A binder for this site on a LysR substrate-binding domain-containing protein faces a mixed surface: a helix bearing aromatic and aliphatic side chains, a strand offering backbone hydrogen bonds, and scattered charges. The chemical problem is to cover the oily groups while leaving the polar ones with partners or with water. Every structure and every change in binding described here comes from computation, and none from measurement.

Target sequence: MPRVSNHANVRNVGARHRLQLTDLEEVTCAAPTCLERFGTPQNIDALKGHQMIWFRSTATGSILPLEFVQNGILRTVSLPTPITVSGADTLAHCARLGLGIIQKPRYSAAEDLAAGRLIELLSDTPPAPSPVSIFYPRDRYLSPRVRVFIDWAVKAFSHQ

Starting nanobody: EVQLVESGGGLVQPGGSLRLSCAASGRISGIFASGWYRQAPGKGRELVAGITSSGSTTGYADSVKGRFTISRDNAKNTLYLQMNSLRPEDTAVYYCAFLELIGPPYGYYLPLYWGQGTLVTVSS

In silico complex, binder last:
């Protein structure tokens, strides 16, 4: 893994340095066809009877529950799934097909939300923001030129 | 797996214009940001322009502000650089770069991809 990656645990032998760059706002969303089939949930408790698309972490092998922040308290919900995916593009594609509820960064959903391909749900109880990190080999450092691009991009996303 | 191919370079007179393209092939899960670098002879690579995946935020090196415009077409996974009012100082190999966003859980990671470069020569 010589490329930059978001690994949850860097304590392992041959570990890489982790550099946390920023947090990304996340959204809960589903396609109109999903909502036609299962209803539009108005609160977290109304998720009973719905399904989600399970995302399997390539870093941990774990399936991610849906997460919500309600009154400053993190709450997690697991729902049944018709499909498990491990890529962000595949997650979004399956959601657009109406297969279930997902959570993803707002910036990456913006086009689908504007076009009505995905509908934001439960906006009063959003997920916690997600950290964005790079990993690089312990015996190296980031090139200054690479760092300039990353810093610019992170700053630009912080005002989104 | 992801490959970036630049095109549109060439020889142009001072004051002229060129439009660079960078086509991405392969599967891209998501884009965090994209940009153009250039490397003049005997110098290091410098960031010329950047654009966020939202498409609304752009940034430019002071030396190219007002002359260069970065843009992208998400449907084609293509990045562009419109270069106007070119100067001899703009002579360089131009490289595109993509920061892909991959994840979650517990956050995201940002693999960086580079193209092979396209030469721009500004000479009378």

Residues are numbered sequentially along each chain, without an antibody numbering scheme. At the start, the binder's first two complementarity-determining loops, CDR1 and CDR2, join framework residues against the target helix around Phe149. CDR3 reaches both that helix and the target strand around Ser133. Each mutant is compared with the parent sequence, meaning the best design so far.

## Mutant 1: G107D/P111R

Introducing G107D/P111R is predicted to raise binding greatly. In CDR3, Gly107 and Pro111 only graze target Pro131 and Val4, respectively, and neither replacement finds a lasting partner. Elsewhere, binder Arg27 gains a salt bridge to target Asp89 as binder Ser29 loses its backbone hydrogen bond to that residue. Contacts at the mutated sites do not explain the gain. Both mutations enter the parent sequence.

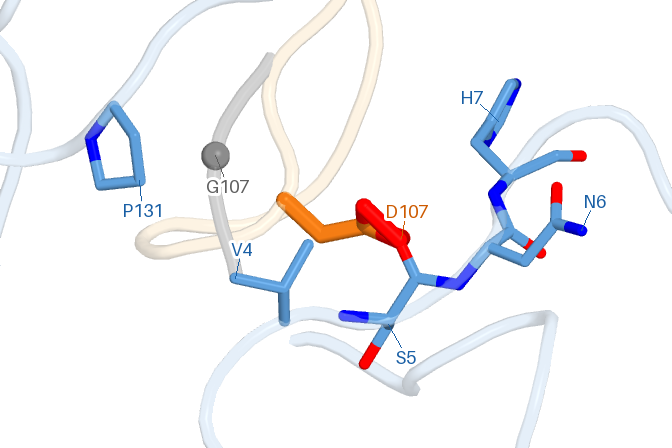
G107D, with the old residue in gray, the new one in orange, and target Val4, Ser5, Asn6, His7 and Pro131 in blue. Each close-up shows one of several predicted models, with close polar atoms joined by dashes; the text goes by what most predictions agree on, which may be fewer bonds.

## Mutant 2: S34M/Y106R

The computed verdict on S34M/Y106R is improved binding. In CDR3, Tyr106 hydrogen-bonds to target Glu67, whereas arginine forms a salt bridge with it and hydrogen-bonds to target Gln103 and the Pro65 backbone. CDR1 position 34 only brushes target Phe149 with either side chain. The charge pairing is the likelier cause, although it is not tested alone. Both mutations are carried forward.

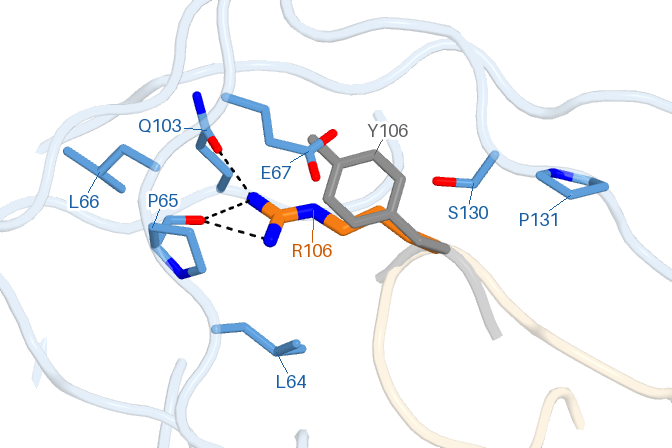
Y106R beside target Pro65, Glu67, Gln103 and Ser130.

## Mutant 3: F32W/G50S

In silico, F32W/G50S should not appreciably alter affinity. Phe32 in CDR1 rests against target Leu24, Tyr107, Ala153 and Phe157, and tryptophan keeps these while adding Thr22 and Val154. Ser50 in CDR2 meets target Phe149 and Trp152, where glycine only skims the latter. More contact need not mean a better design, and the parent sequence stays.

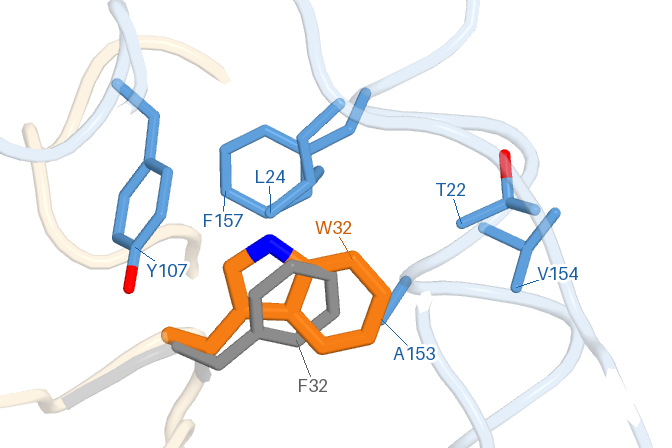
F32W among target Thr22, Leu24, Tyr107, Ala153, Val154 and Phe157.

## Mutant 4: F32L/L112V

F32L/L112V leaves the nanobody a weaker predicted binder. Leu32 keeps target Tyr107 and Phe157 but loses Leu24 and Ala153. In CDR3, Leu112 lies against target Val146 and Phe149, while the shorter valine scarcely reaches Val146. Both mutations shrink hydrophobic contacts, so either could account for the loss, and neither is kept.

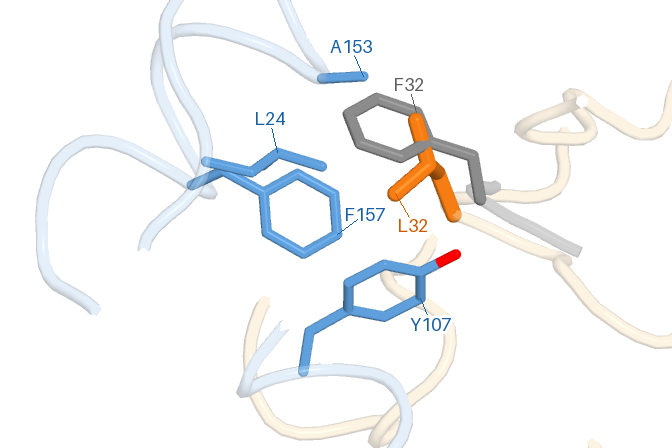
F32L with target Leu24, Tyr107, Ala153 and Phe157.

## Mutant 5: A97S/Y113F

Against the parent sequence, the A97S/Y113F mutant ties on predicted affinity. These mutations add a hydroxyl at one end of CDR3 and remove one at the other. Position 97 stays at the fringe of target Phe149, and position 113 has no stable target contact in either form, which probably explains the indifference. The parent sequence is retained.

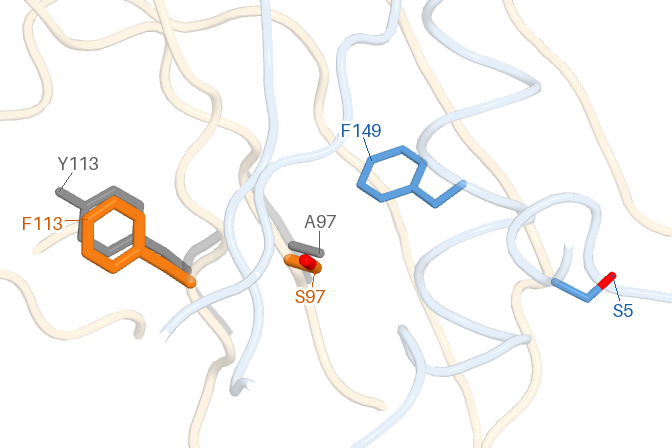
A97S/Y113F with target Ser5 and Phe149.

## Mutant 6: S29N/A97V

Introducing S29N/A97V is expected to leave binding essentially intact. In CDR1, Asn29 leans on target Asp89 just as serine does. Binder Val97 reaches target Phe149 more fully than alanine, with no evident benefit to the pair. Position 97 seems to accept several small side chains. Neither mutation is adopted.

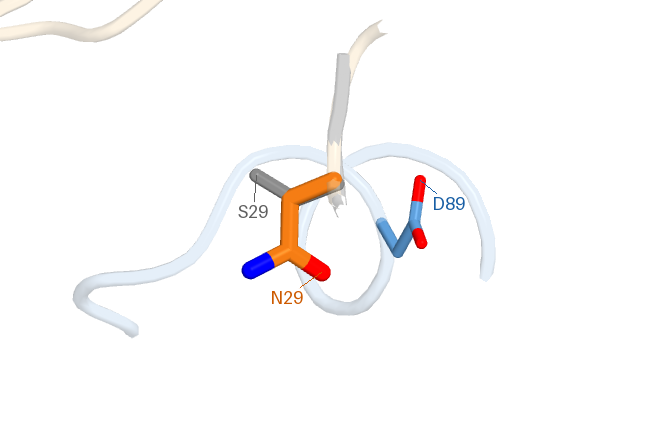
S29N next to target Asp89.

## Mutant 7: G50L/T57L

The modelled verdict on G50L/T57L is sharply reduced binding. In CDR2, Leu50 presses on target Trp152, and position 57 trades target Ala156 for His159 and Gln160. The whole binder shifts, parting its Phe32 from target Ala153 and its Ala33 from target Phe149. The added bulk plausibly pushes the binder out of its seat on the helix. The mutant is discarded.

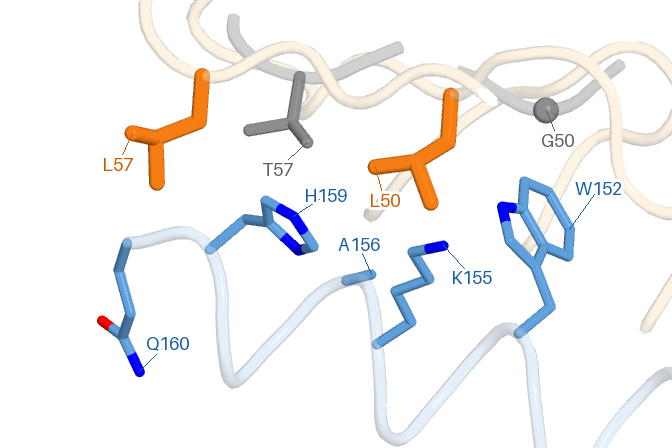
G50L/T57L along target Trp152, Ala156, His159 and Gln160.

## Mutant 8: S53G/D107S

In silico, S53G/D107S should leave affinity about the same. Removing the Ser53 side chain in CDR2 loosens contact with target Tyr107. Binder Asp107 forms a salt bridge with target Arg18 in the current parent sequence, and serine gives this up. That bridge appears dispensable, perhaps because water competes well for both charges. The parent sequence stands.

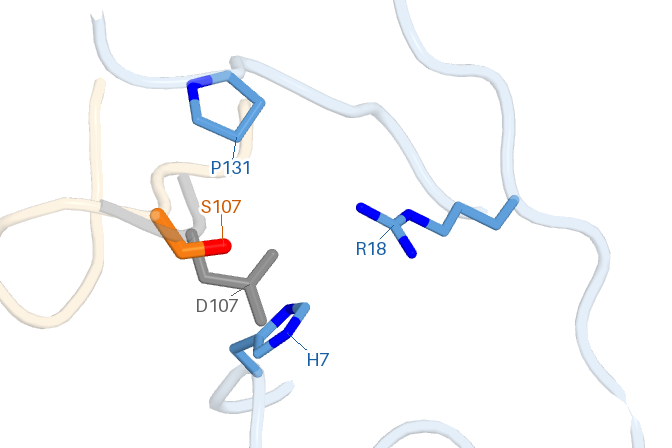
D107S near target His7, Arg18 and Pro131.

## Mutant 9: F32T/L110Q

F32T/L110Q leaves the nanobody a far weaker binder in the prediction. In the parent sequence, Phe32 occupies its hydrophobic patch, while Leu110 in CDR3 contacts target Leu21 and Val132 and pairs with the Ser133 backbone. The mutant cannot be placed reliably on the target, so its contacts are unknown. Making both side chains polar probably sacrifices hydrophobic burial, and the pair is rejected.

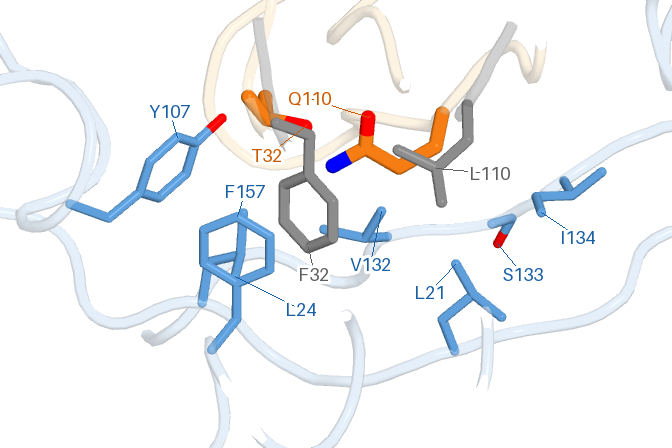
F32T/L110Q with target Leu21, Leu24, Tyr107, Val132, Ser133 and Phe157.

## Mutant 10: I31Y/M34V

Against the parent sequence, I31Y/M34V comes out level on computed affinity. In CDR1, Tyr31 gains a backbone hydrogen bond to target Tyr107, but neighbouring Phe32 loses its hold on target Leu24 and Tyr107, so the effects may cancel. Binder Val34, like methionine, hardly meets target Phe149. Neither mutation is kept.

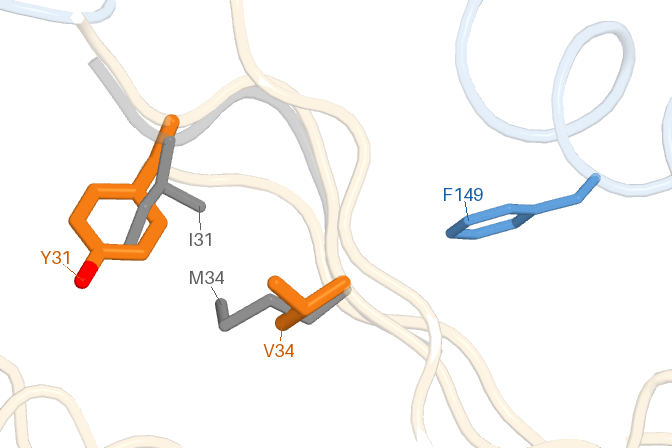
I31Y/M34V with target Phe149.

## Mutant 11: R27M/G35E

Introducing R27M/G35E is predicted to lower binding severely. In CDR1, Met27 loses arginine's salt bridge to target Asp89. Glu35 puts a carboxylate against target Phe149 and Trp152, where glycine takes almost no room, and binder Ala33 and Leu47 lose contact with Phe149. Both the missing bridge and a charge crowded against aromatic rings could contribute. The parent sequence stays.

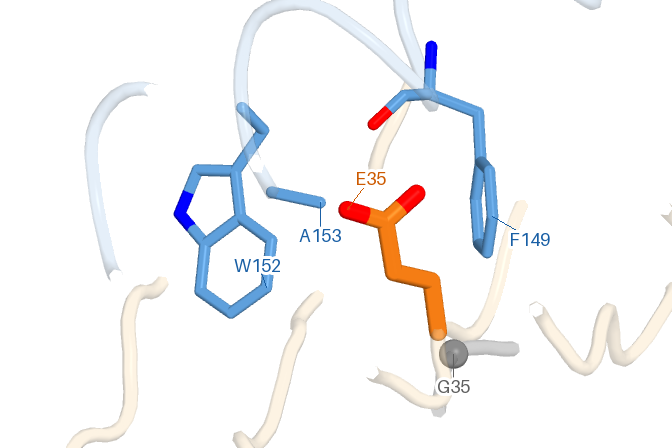
G35E facing target Phe149, Trp152 and Ala153.

## Mutant 12: L99I/P105V

The predicted verdict on L99I/P105V is reduced binding. Both CDR3 positions keep their target partners: Phe149 and Ile150 for position 99, Phe55 and Leu64 for position 105. The contacts therefore do not explain the loss, though altered branching or the removal of proline's backbone restraint might. The mutant is set aside.

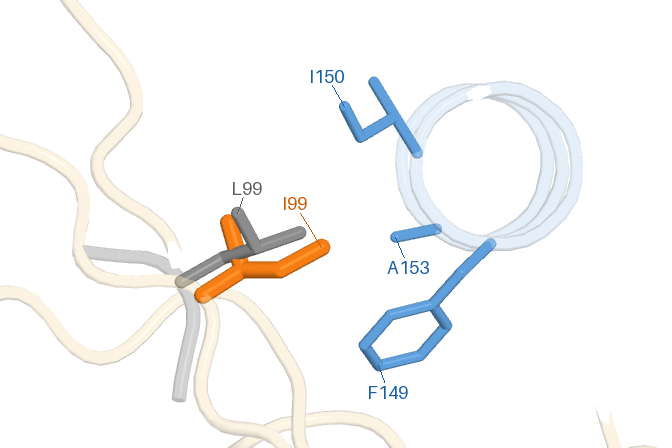
L99I beside target Phe149, Ile150 and Ala153.

## Mutant 13: E100D/P104G

In silico, E100D/P104G should raise affinity. In CDR3, neither acid at position 100 holds a target contact, and position 104 only skims the target loop around Phe55, before and after. Nearby, binder Pro105 gains target Ser57, and binder Arg106 gains a salt bridge to target Glu26 while losing its bond to Pro65. Binder Gly30 adds a backbone hydrogen bond to target Tyr107. Glycine may let CDR3 settle differently, but the mutations are not separated. Both join the parent sequence.

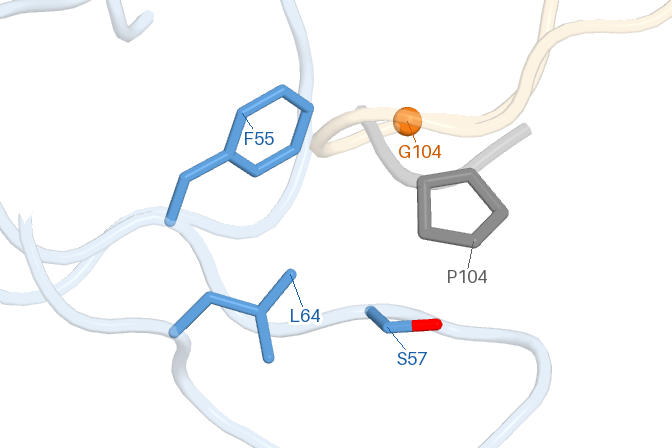
P104G near target Phe55, Ser57 and Leu64.

## Mutant 14: G35I/G59F

G35I/G59F leaves the nanobody a much weaker binder in the model. Ile35 in CDR1 and Phe59 in CDR2 both meet target Trp152, and Phe59 also reaches target Lys155, where the glycines make little contact with the helix. Framework Tyr37, however, loses its hydrogen bond to the target Arg145 backbone and its packing with Arg145 and Phe149. As in mutant 11, filling the space at a glycine seems to displace existing contacts. The pair is dropped.

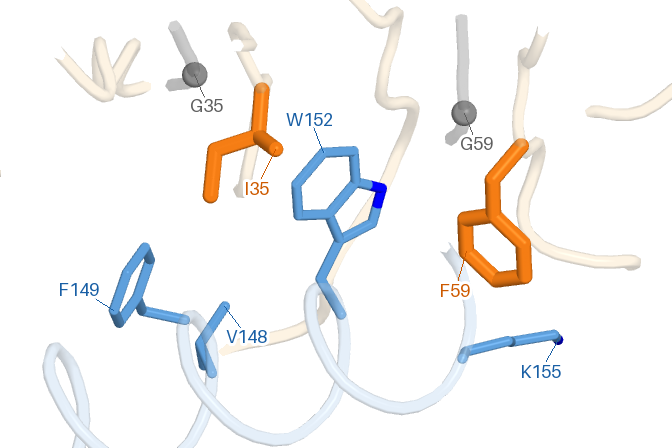
G35I/G59F with target Val148, Phe149, Trp152 and Lys155.

## Mutant 15: G50A/Y108R

Against the parent sequence, G50A/Y108R loses on predicted affinity. Tyr108 in CDR3 lies on target Pro105 and Ser130 and pairs with the backbone of target Pro131 and Ser133. Arginine gains a salt bridge to target Glu26 but loses the Pro131 pairing, and the binder's own Pro105 leaves target Phe55 and Ser57. Binder Ala50 contacts target Phe149 and Trp152 as the tolerated serine does, which tentatively points to Y108R. Neither is kept.

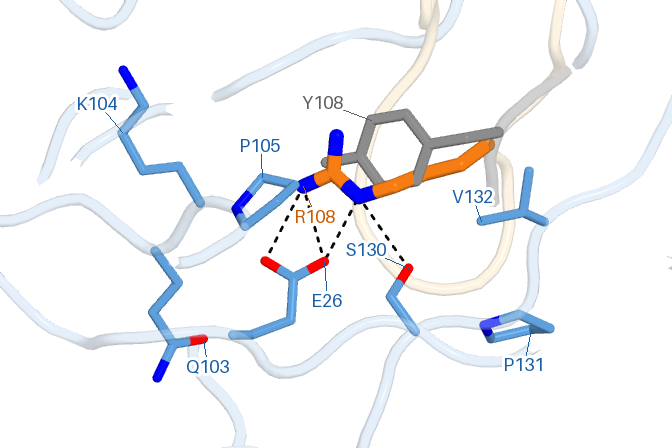
Y108R among target Glu26, Pro105, Ser130 and Pro131.

## Mutant 16: S53I/Y109W

Introducing S53I/Y109W is expected to lower binding. The larger side chains keep the same partners: target Tyr107 for Ile53 in CDR2, and target Ser133 and Phe135 for Trp109 in CDR3. Binder Arg106 exchanges its salt bridge with target Glu26 for a backbone hydrogen bond to Ser130, so the cost may be indirect. The parent sequence is unchanged.

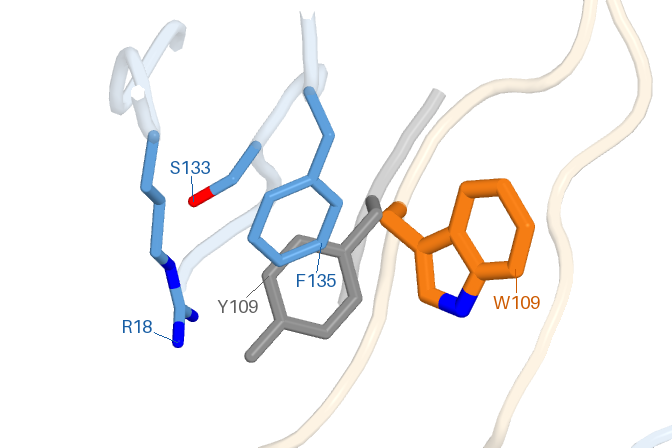
Y109W beside target Arg18, Ser133 and Phe135.

## Mutant 17: S53G/R111E

The computed verdict on S53G/R111E is reduced binding. Binder Gly53 loses target Tyr107, and the salt bridge from binder Arg27 to target Asp89 also disappears. Because S53G is tolerated in mutant 8, albeit in a different background, suspicion falls on the charge reversal in CDR3. Position 111 has no persistent target contact with either charge, so the mechanism is unclear. The mutant is not adopted.

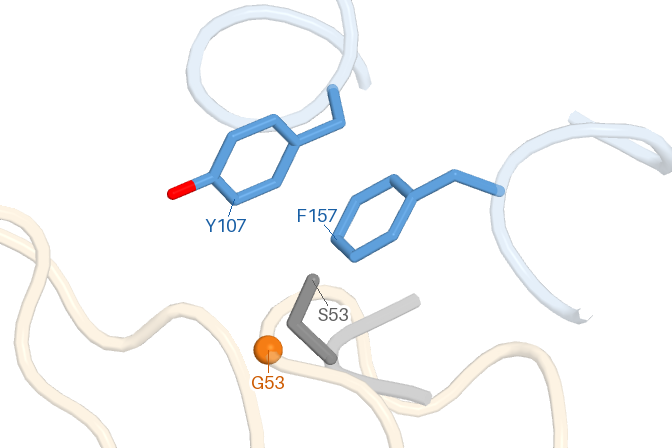
S53G near target Tyr107 and Phe157.

## What the target asks of a binder

The best design combines G107D/P111R, S34M/Y106R and E100D/P104G. It has a confidently modelled interface and is predicted to bind far better than the starting nanobody.

Final sequence: EVQLVESGGGLVQPGGSLRLSCAASGRISGIFAMGWYRQAPGKGRELVAGITSSGSTTGYADSVKGRFTISRDNAKNTLYLQMNSLRPEDTAVYYCAFLDLIGGPRDYYLRLYWGQGTLVTVSS

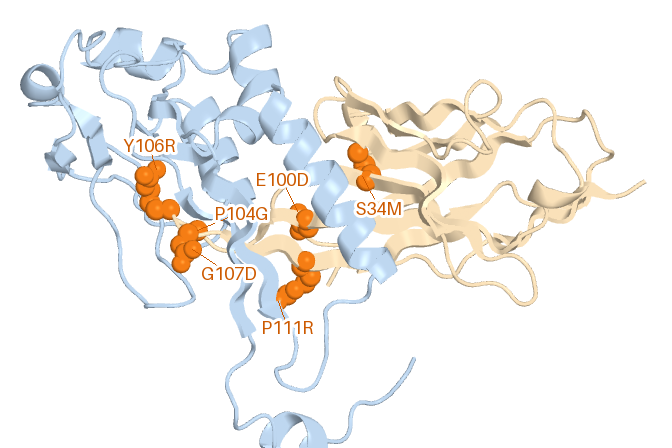
The final complex, with the target in pale blue, the binder in pale orange and the side chains that differ from the start as orange spheres.

The predictions favor a hydrophobic core, with an aromatic ring at binder position 32, Tyr37 and leucines 47, 99 and 112 around target Phe149, and Leu110 against target Leu21 and Val132. Along the target strand, they favor keeping binder Tyr108 and Tyr109, together with the backbone pairing made by positions 108 and 110.

Around this core, they favor arginines facing acids: binder Arg27 at target Asp89, and binder Arg106 at target Glu26 and Glu67. Binder Asp100, Gly104 and Arg111 belong to favored pairs despite making little direct contact, and their individual contributions remain unresolved.

Since every mutation is tested in a pair, the warnings are also inferences. The predictions argue against smaller or polar replacements at binder positions 32, 110 and 112, against an acid at 111, and against trading backbone pairing for a salt bridge. They also favor leaving room for target Phe149 and Trp152, with glycine at binder positions 35 and 59 and nothing bulky at 50.